Interviewer: What is the target?

Designer: It is a DUF6894 domain-containing protein from Belnapia, possibly just one domain of it. The site combines a helix, strands and loops, with hydrophobic side chains lying near several acidic ones. The structures and binding outcomes here are all computed, with no measured affinities behind them.

Interviewer: The target sequence is MPRFFLHVRTDEDLISDPEGSELPDLISAQNEALVGLRQLVADSIRGSRIPVVQQIEIADEVGQILATVRFQDALQSLEADYRR

The starting design, an 88-residue minibinder, is MEIEELLEELEEAAREFLEAPEGEEEEAKRRFLSVIRALRRELRRRRVPGFQVALTILRHRVLKAPKGDPSIYEGVLELVRDVRRAIQ

The two are predicted to dock like this:
Amino acid sequence: MPRFFLHVRTDEDLISDPEGSELPDLISAQNEALVGLRQLVADSIRGSRIPVVQQIEIADEVGQILATVRFQDALQSLEADYRR
Amino acid sequence: MEIEELLEELEEAAREFLEAPEGEEEEAKRRFLSVIRALRRELRRRRVPGFQVALTILRHRVLKAPKGDPSIYEGVLELVRDVRRAIQ
């Protein structure tokens, strides 16, 4: 099972994921990042303290960036679910 | 180890880091990081999505903290609550 590294890009720096996650494919890694960002958005709305997270950068084991899931994607995903 | 036991250990580790006496901060931090790692693995094994990002951020906050901080402890309580809700 491939291993993906979900690095967290903030307005100040990149928080590296040193362990990674074994996930079946890139789509699964993108979903993990999206759900994670949606959770952070919900916590921010409730007034919880969080860093200013801009996006998740998904890398492979050699450090190549395979995909980026942006904070905007999480907001759009929440808006779509709300309209359903 | 079951997720609920790991959540209890995470709360305990966060409290111990918050209350660690001078000279014991590094040992408390090591235990805290160990429990975070175990929880990441178990949530992935059980296919509970969405917590890998939050746990990566938590790990980072713990690594940067020279000593325990009430905001880190409060963050753990919120995380534990969210995980419990997700596994019901």

How do they meet?

Designer: The binder's third helix lies across the site, with V53 against target G36 and I56, and I57 against target V8 and L40. Binder residues 50 to 52 form backbone hydrogen bonds with target E32. From the second helix, R37 and R40 make salt bridges to target E19 and D17. Each step makes a replacement in the parent, meaning the best design so far.

Interviewer: What happens with V to M at position 53?

Designer: Predicted affinity decreases sharply, so the starting design stays. Methionine keeps valine's contacts and also reaches target V8 and A33, but binder F51 and Q52 lose their backbone hydrogen bonds to target E32. The longer side chain probably props the helix away from the surface.

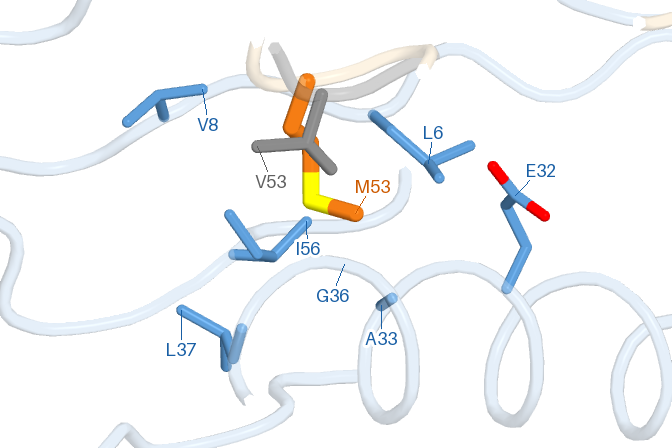
V to M at binder position 53, with the old side chain gray, the new one orange, and target residues including V8, A33, G36 and I56 blue. Dashes in these pictures mark polar contacts in a single prediction; the discussion ignores those that don't recur across predictions.

Interviewer: And E to H at position 78?

Designer: Predicted binding is essentially unchanged, and E78 stays. Neither side chain at this fourth-helix position makes a steady target contact.

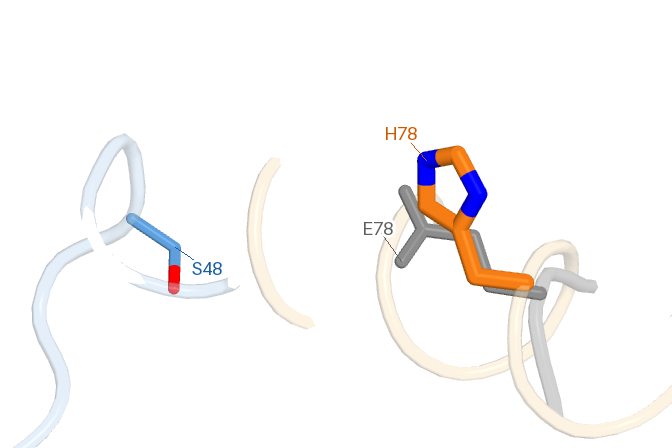
E to H at binder position 78, with target S48.

Interviewer: What about L to Q at position 79?

Designer: It makes little difference to predicted affinity, so the parent keeps leucine. Neither residue, also in the fourth helix, touches the target consistently. Binder T56 loses its contact with target D17, apparently at little cost.

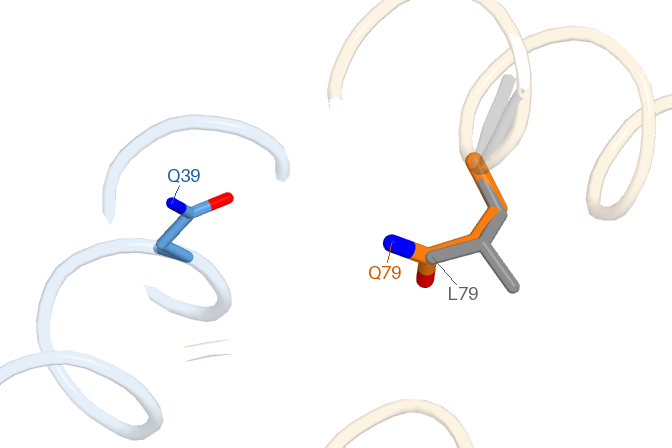
L to Q at binder position 79, with target Q39.

Interviewer: How does R to E at position 59 fare?

Designer: It is predicted to impair binding and is dropped. Arginine in the third helix rests against target P18, which glutamate only grazes. Binder R37 also loses its salt bridge to target E19, though R44 gains one. Since P18 sits between D17 and E19, a negative charge is plausibly unwelcome here.

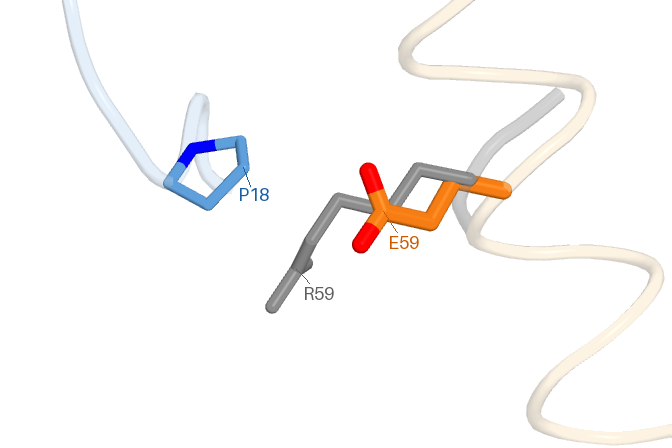
R to E at binder position 59, with target P18.

Interviewer: What does I to V at position 72 do?

Designer: Predicted affinity increases, and this design becomes the parent. Neither residue in the fourth helix has a steady target contact, so the contacts do not explain the gain.

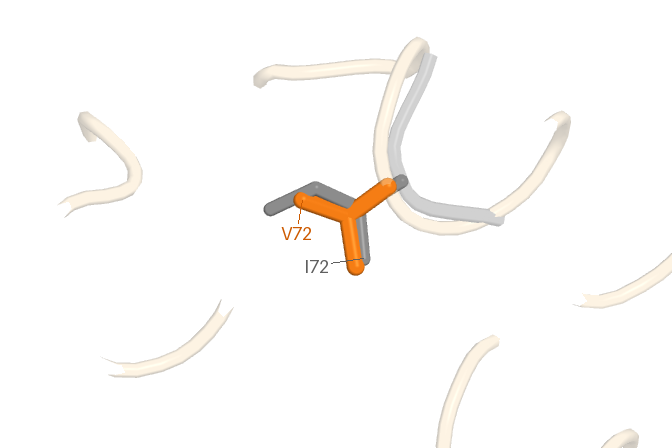
I to V at binder position 72, with no target residue close enough to draw.

Interviewer: And P to K at position 49?

Designer: Predicted affinity decreases, so it is not kept. Proline, in the loop before the third helix, brushes target E32, V35 and Q39. Lysine only brushes N31, E32 and V35, forming no salt bridge, and binder Q52 loses a hydrogen bond to target S21. A long, charged side chain seems to find no firm seat here.

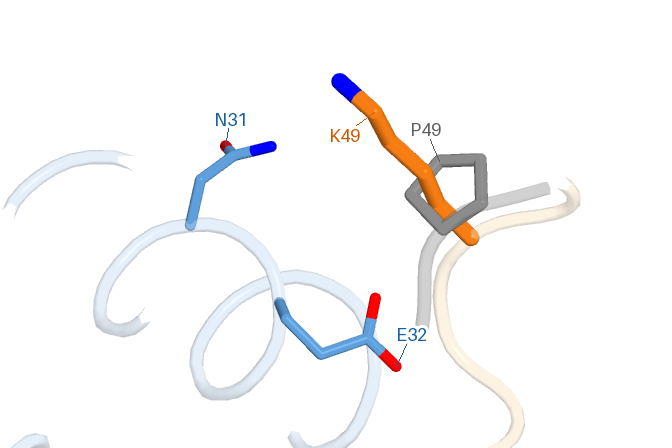
P to K at binder position 49, with target N31 and E32.

Interviewer: What about P to V at position 49?

Designer: This is predicted to improve binding, and V49 joins V72 in the parent. Valine settles against target E32 and V35, where proline's touch is light. Its compact, nonpolar branch probably suits V35 and the carbon stem of E32. Elsewhere, binder R61 gains contact with target I50, while binder V53 loses contact with target G36.

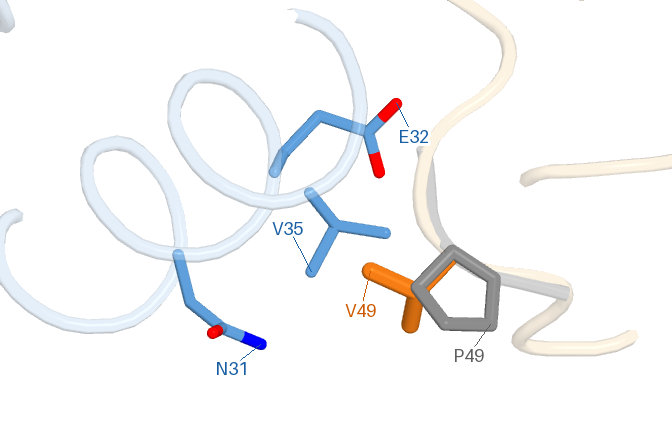
P to V at binder position 49, with target N31, E32 and V35.

Interviewer: What comes of R to H at position 59?

Designer: Predicted affinity holds about level, and arginine stays. Histidine also lies against target P18, and binder V53 regains target G36. Taken with the glutamate result, this suggests that covering the proline without adding negative charge matters more than being positive.

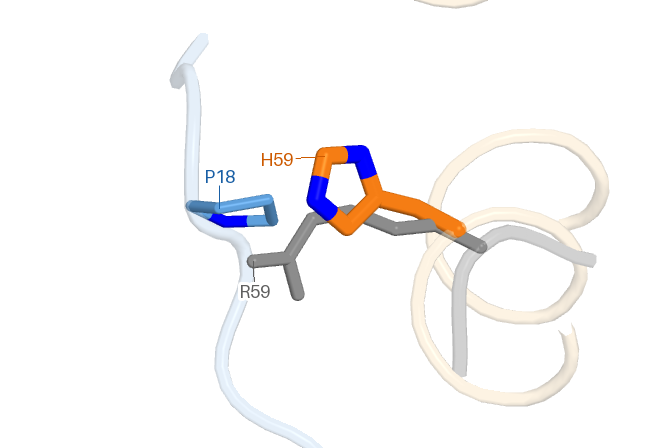
R to H at binder position 59, with target P18.

Interviewer: And R to E at position 40?

Designer: It is predicted to impair binding severely and is discarded. Arginine makes a salt bridge to target D17 and a hydrogen bond to S21. Glutamate loses these and sits near target E19, while binder T56 shifts from target D17 to V8. Trading attraction for repulsion at this acidic loop is the likely cause.

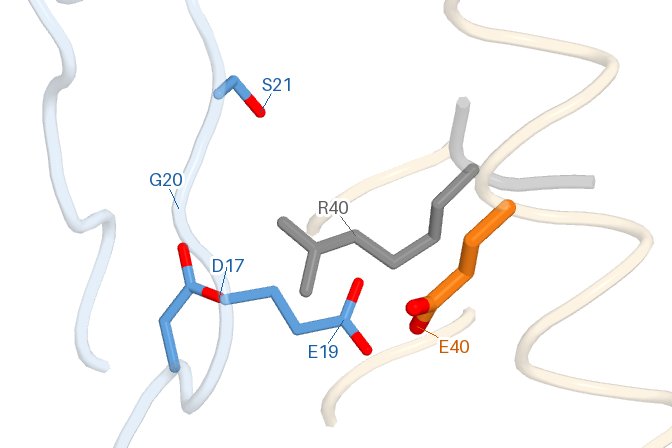
R to E at binder position 40, with target D17, E19, G20 and S21.

Interviewer: What about D to S at position 82?

Designer: Predicted binding hardly moves, so D82 remains. This fourth-helix aspartate lies near the like charge of target D43 but pairs with target R46. Serine merely grazes D43, so losing the repulsion may offset losing the attraction.

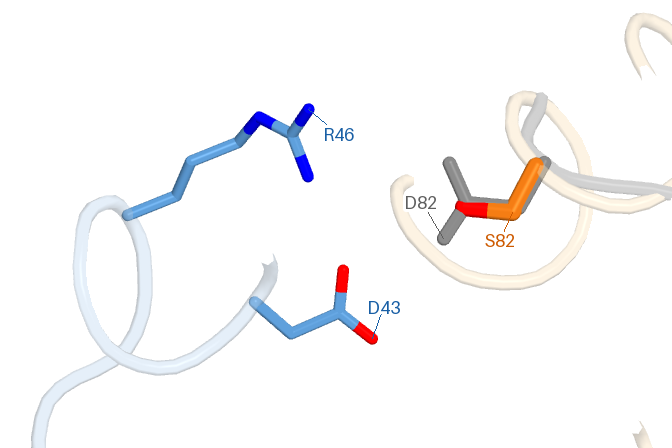
D to S at binder position 82, with target D43 and R46.

Interviewer: How does V to W at position 53 turn out?

Designer: Predicted affinity decreases steeply, and valine stays. Valine sits against target I56, whereas the tryptophan design has no reliable modelled placement, so its contacts cannot be read. Together with methionine, it suggests that there is little room here.

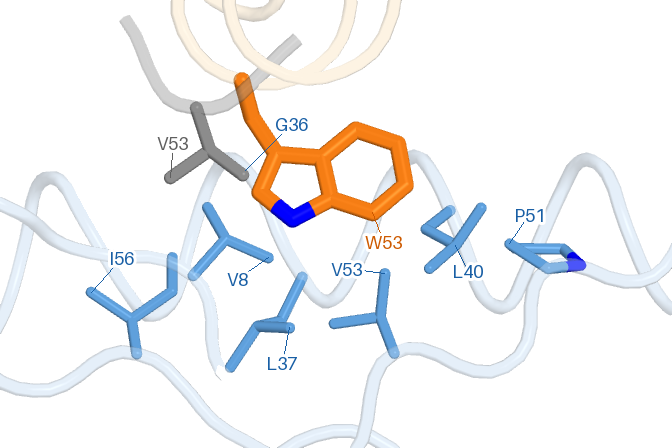
V to W at binder position 53, with target residues including V8, G36, L40 and I56.

Interviewer: And Q to R at position 52?

Designer: That is predicted to impair binding, so it is set aside. At the start of the third helix, glutamine hydrogen-bonds to target S21 and contacts E32 through side chain and backbone. Arginine keeps all this and adds a salt bridge to E32. However, binder R44 and R61 lose contact with target S21 and I50, and binder R81 approaches the like charge of target R46. Those shifts may outweigh the new attraction.

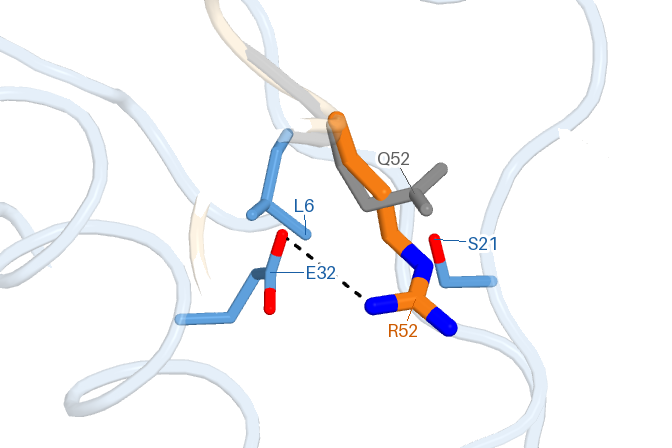
Q to R at binder position 52, with target L6, S21 and E32.

Interviewer: What does D to R at position 82 do?

Designer: It leaves predicted affinity about the same, and the parent stands. Arginine pairs with target D43 and lies near the like charge of R46, mirroring aspartate. Either charge apparently meets both a partner and an opponent.

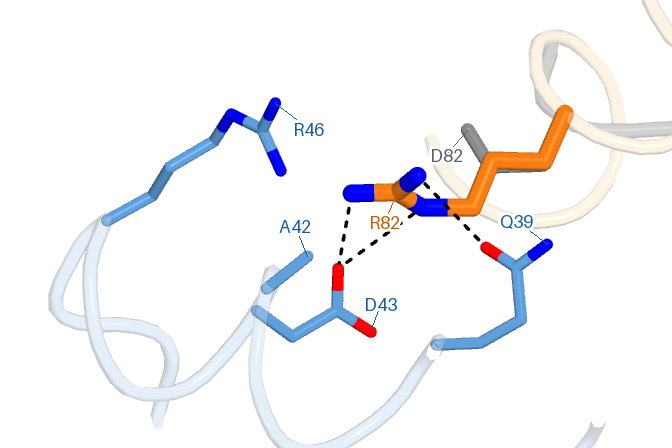
D to R at binder position 82, with target Q39, A42, D43 and R46.

Interviewer: And R to N at position 61?

Designer: There is no clear change in predicted binding, so R61 stays. Arginine in the third helix leans on target I50, while asparagine has no steady contact. That contact may be dispensable, or offset by a new hydrogen bond from binder R44 to the backbone of target E22.

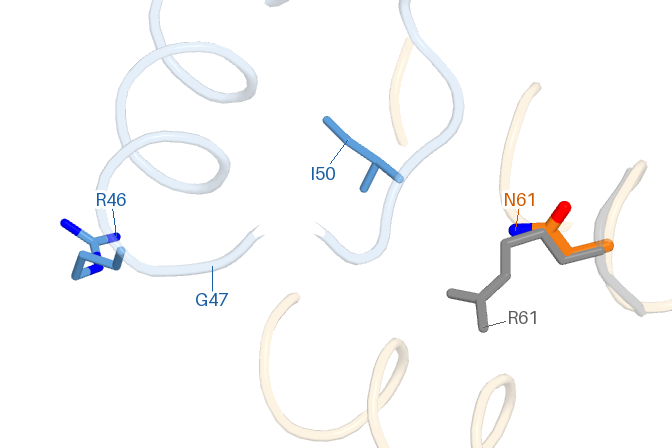
R to N at binder position 61, with target R46, G47 and I50.

Interviewer: What happens with T to I at position 56?

Designer: Predicted affinity increases, and the replacement is carried forward. Threonine in the third helix touches target D17; isoleucine keeps that contact and reaches target L6. Binder V53 also regains target G36, although binder R40 loses its hydrogen bond to target S21. A somewhat larger, nonpolar side chain probably covers the hydrophobic strand better.

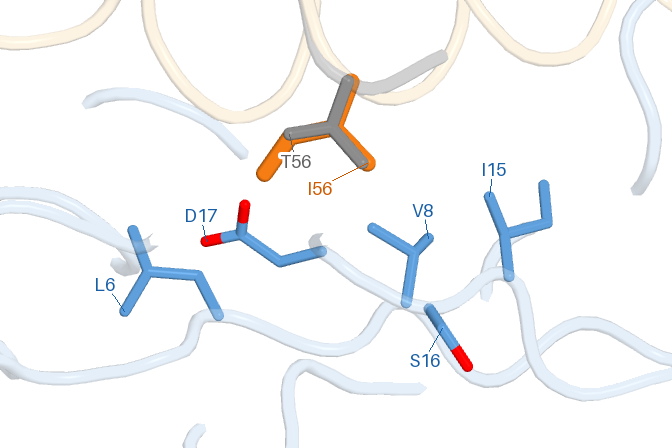
T to I at binder position 56, with target L6, V8, I15, S16 and D17.

Interviewer: What about D to N at position 82?

Designer: Predicted affinity is much the same, and aspartate is retained. In this parent it sits near target D43, while neutral asparagine lightly touches D43 and R46. Removing that like-charge pairing brings no evident benefit.

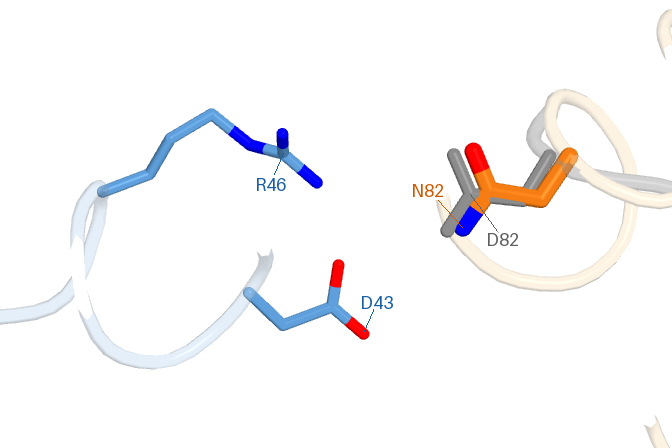
D to N at binder position 82, with target D43 and R46.

Interviewer: And R to K at position 40?

Designer: Lysine is predicted to impair binding, so arginine stays. It preserves the salt bridge to target D17 and adds a hydrogen bond to the backbone of G20, so the contacts do not explain the loss. Arginine's broad, flat charged group may fit this loop better, which would make positive charge only part of the requirement.

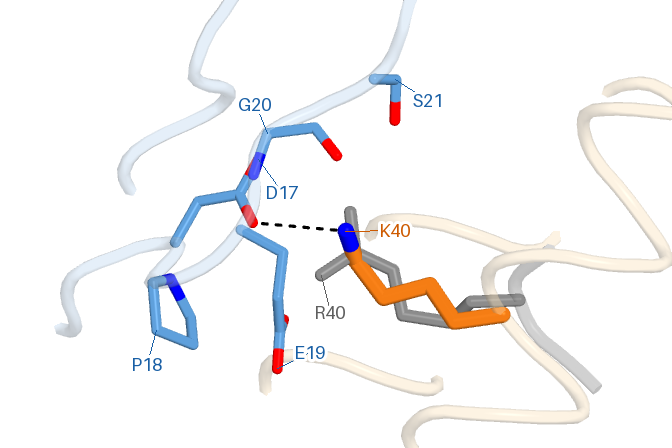
R to K at binder position 40, with target D17, P18, E19, G20 and S21.

Interviewer: Which design comes out best overall?

Designer: The one combining I to V at position 72, P to V at position 49 and T to I at position 56. Its predicted binding is far better than the starting design's, and its modelled interface is confident.

Its sequence is MEIEELLEELEEAAREFLEAPEGEEEEAKRRFLSVIRALRRELRRRRVVGFQVALIILRHRVLKAPKGDPSVYEGVLELVRDVRRAIQ

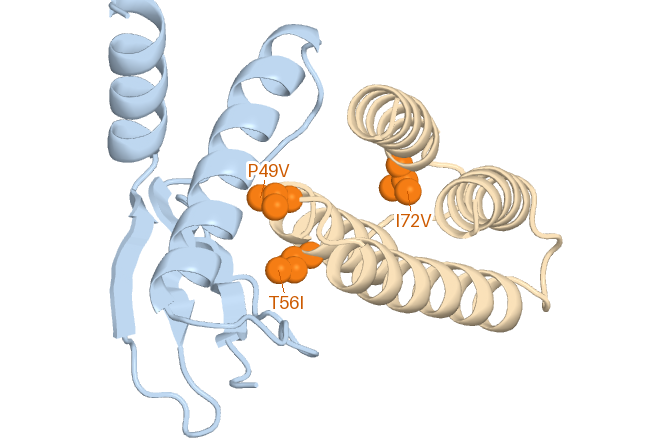
The whole final complex, with the target pale blue, the binder pale orange and the side chains that differ from the start as orange spheres.

Interviewer: What does this target want from a binder?

Designer: The predictions favor closely fitted nonpolar side chains: valine at binder position 49 against target V35 and E32, a small valine at 53 against target G36 and I56, and isoleucine at 56 reaching target L6. At the acidic loop they favor arginine at binder position 40, paired with target D17, and arginine or histidine at 59 over target P18. Valine at 72 is also preferred, for unclear reasons.

The best design retains binder I57 against target V8 and L40, binder R37 paired with target E19, and the backbone hydrogen bonds from binder residues 50 to 52 to target E32, though no step isolates their contributions. Binder positions 61, 78, 79 and 82 tolerate the replacements tried.

The predictions argue against extra bulk at binder position 53, glutamate at 40 or 59, lysine at 40 or 49, and arginine at 52. Even beside an acidic target residue, a positive side chain seems to help only when its shape fits too.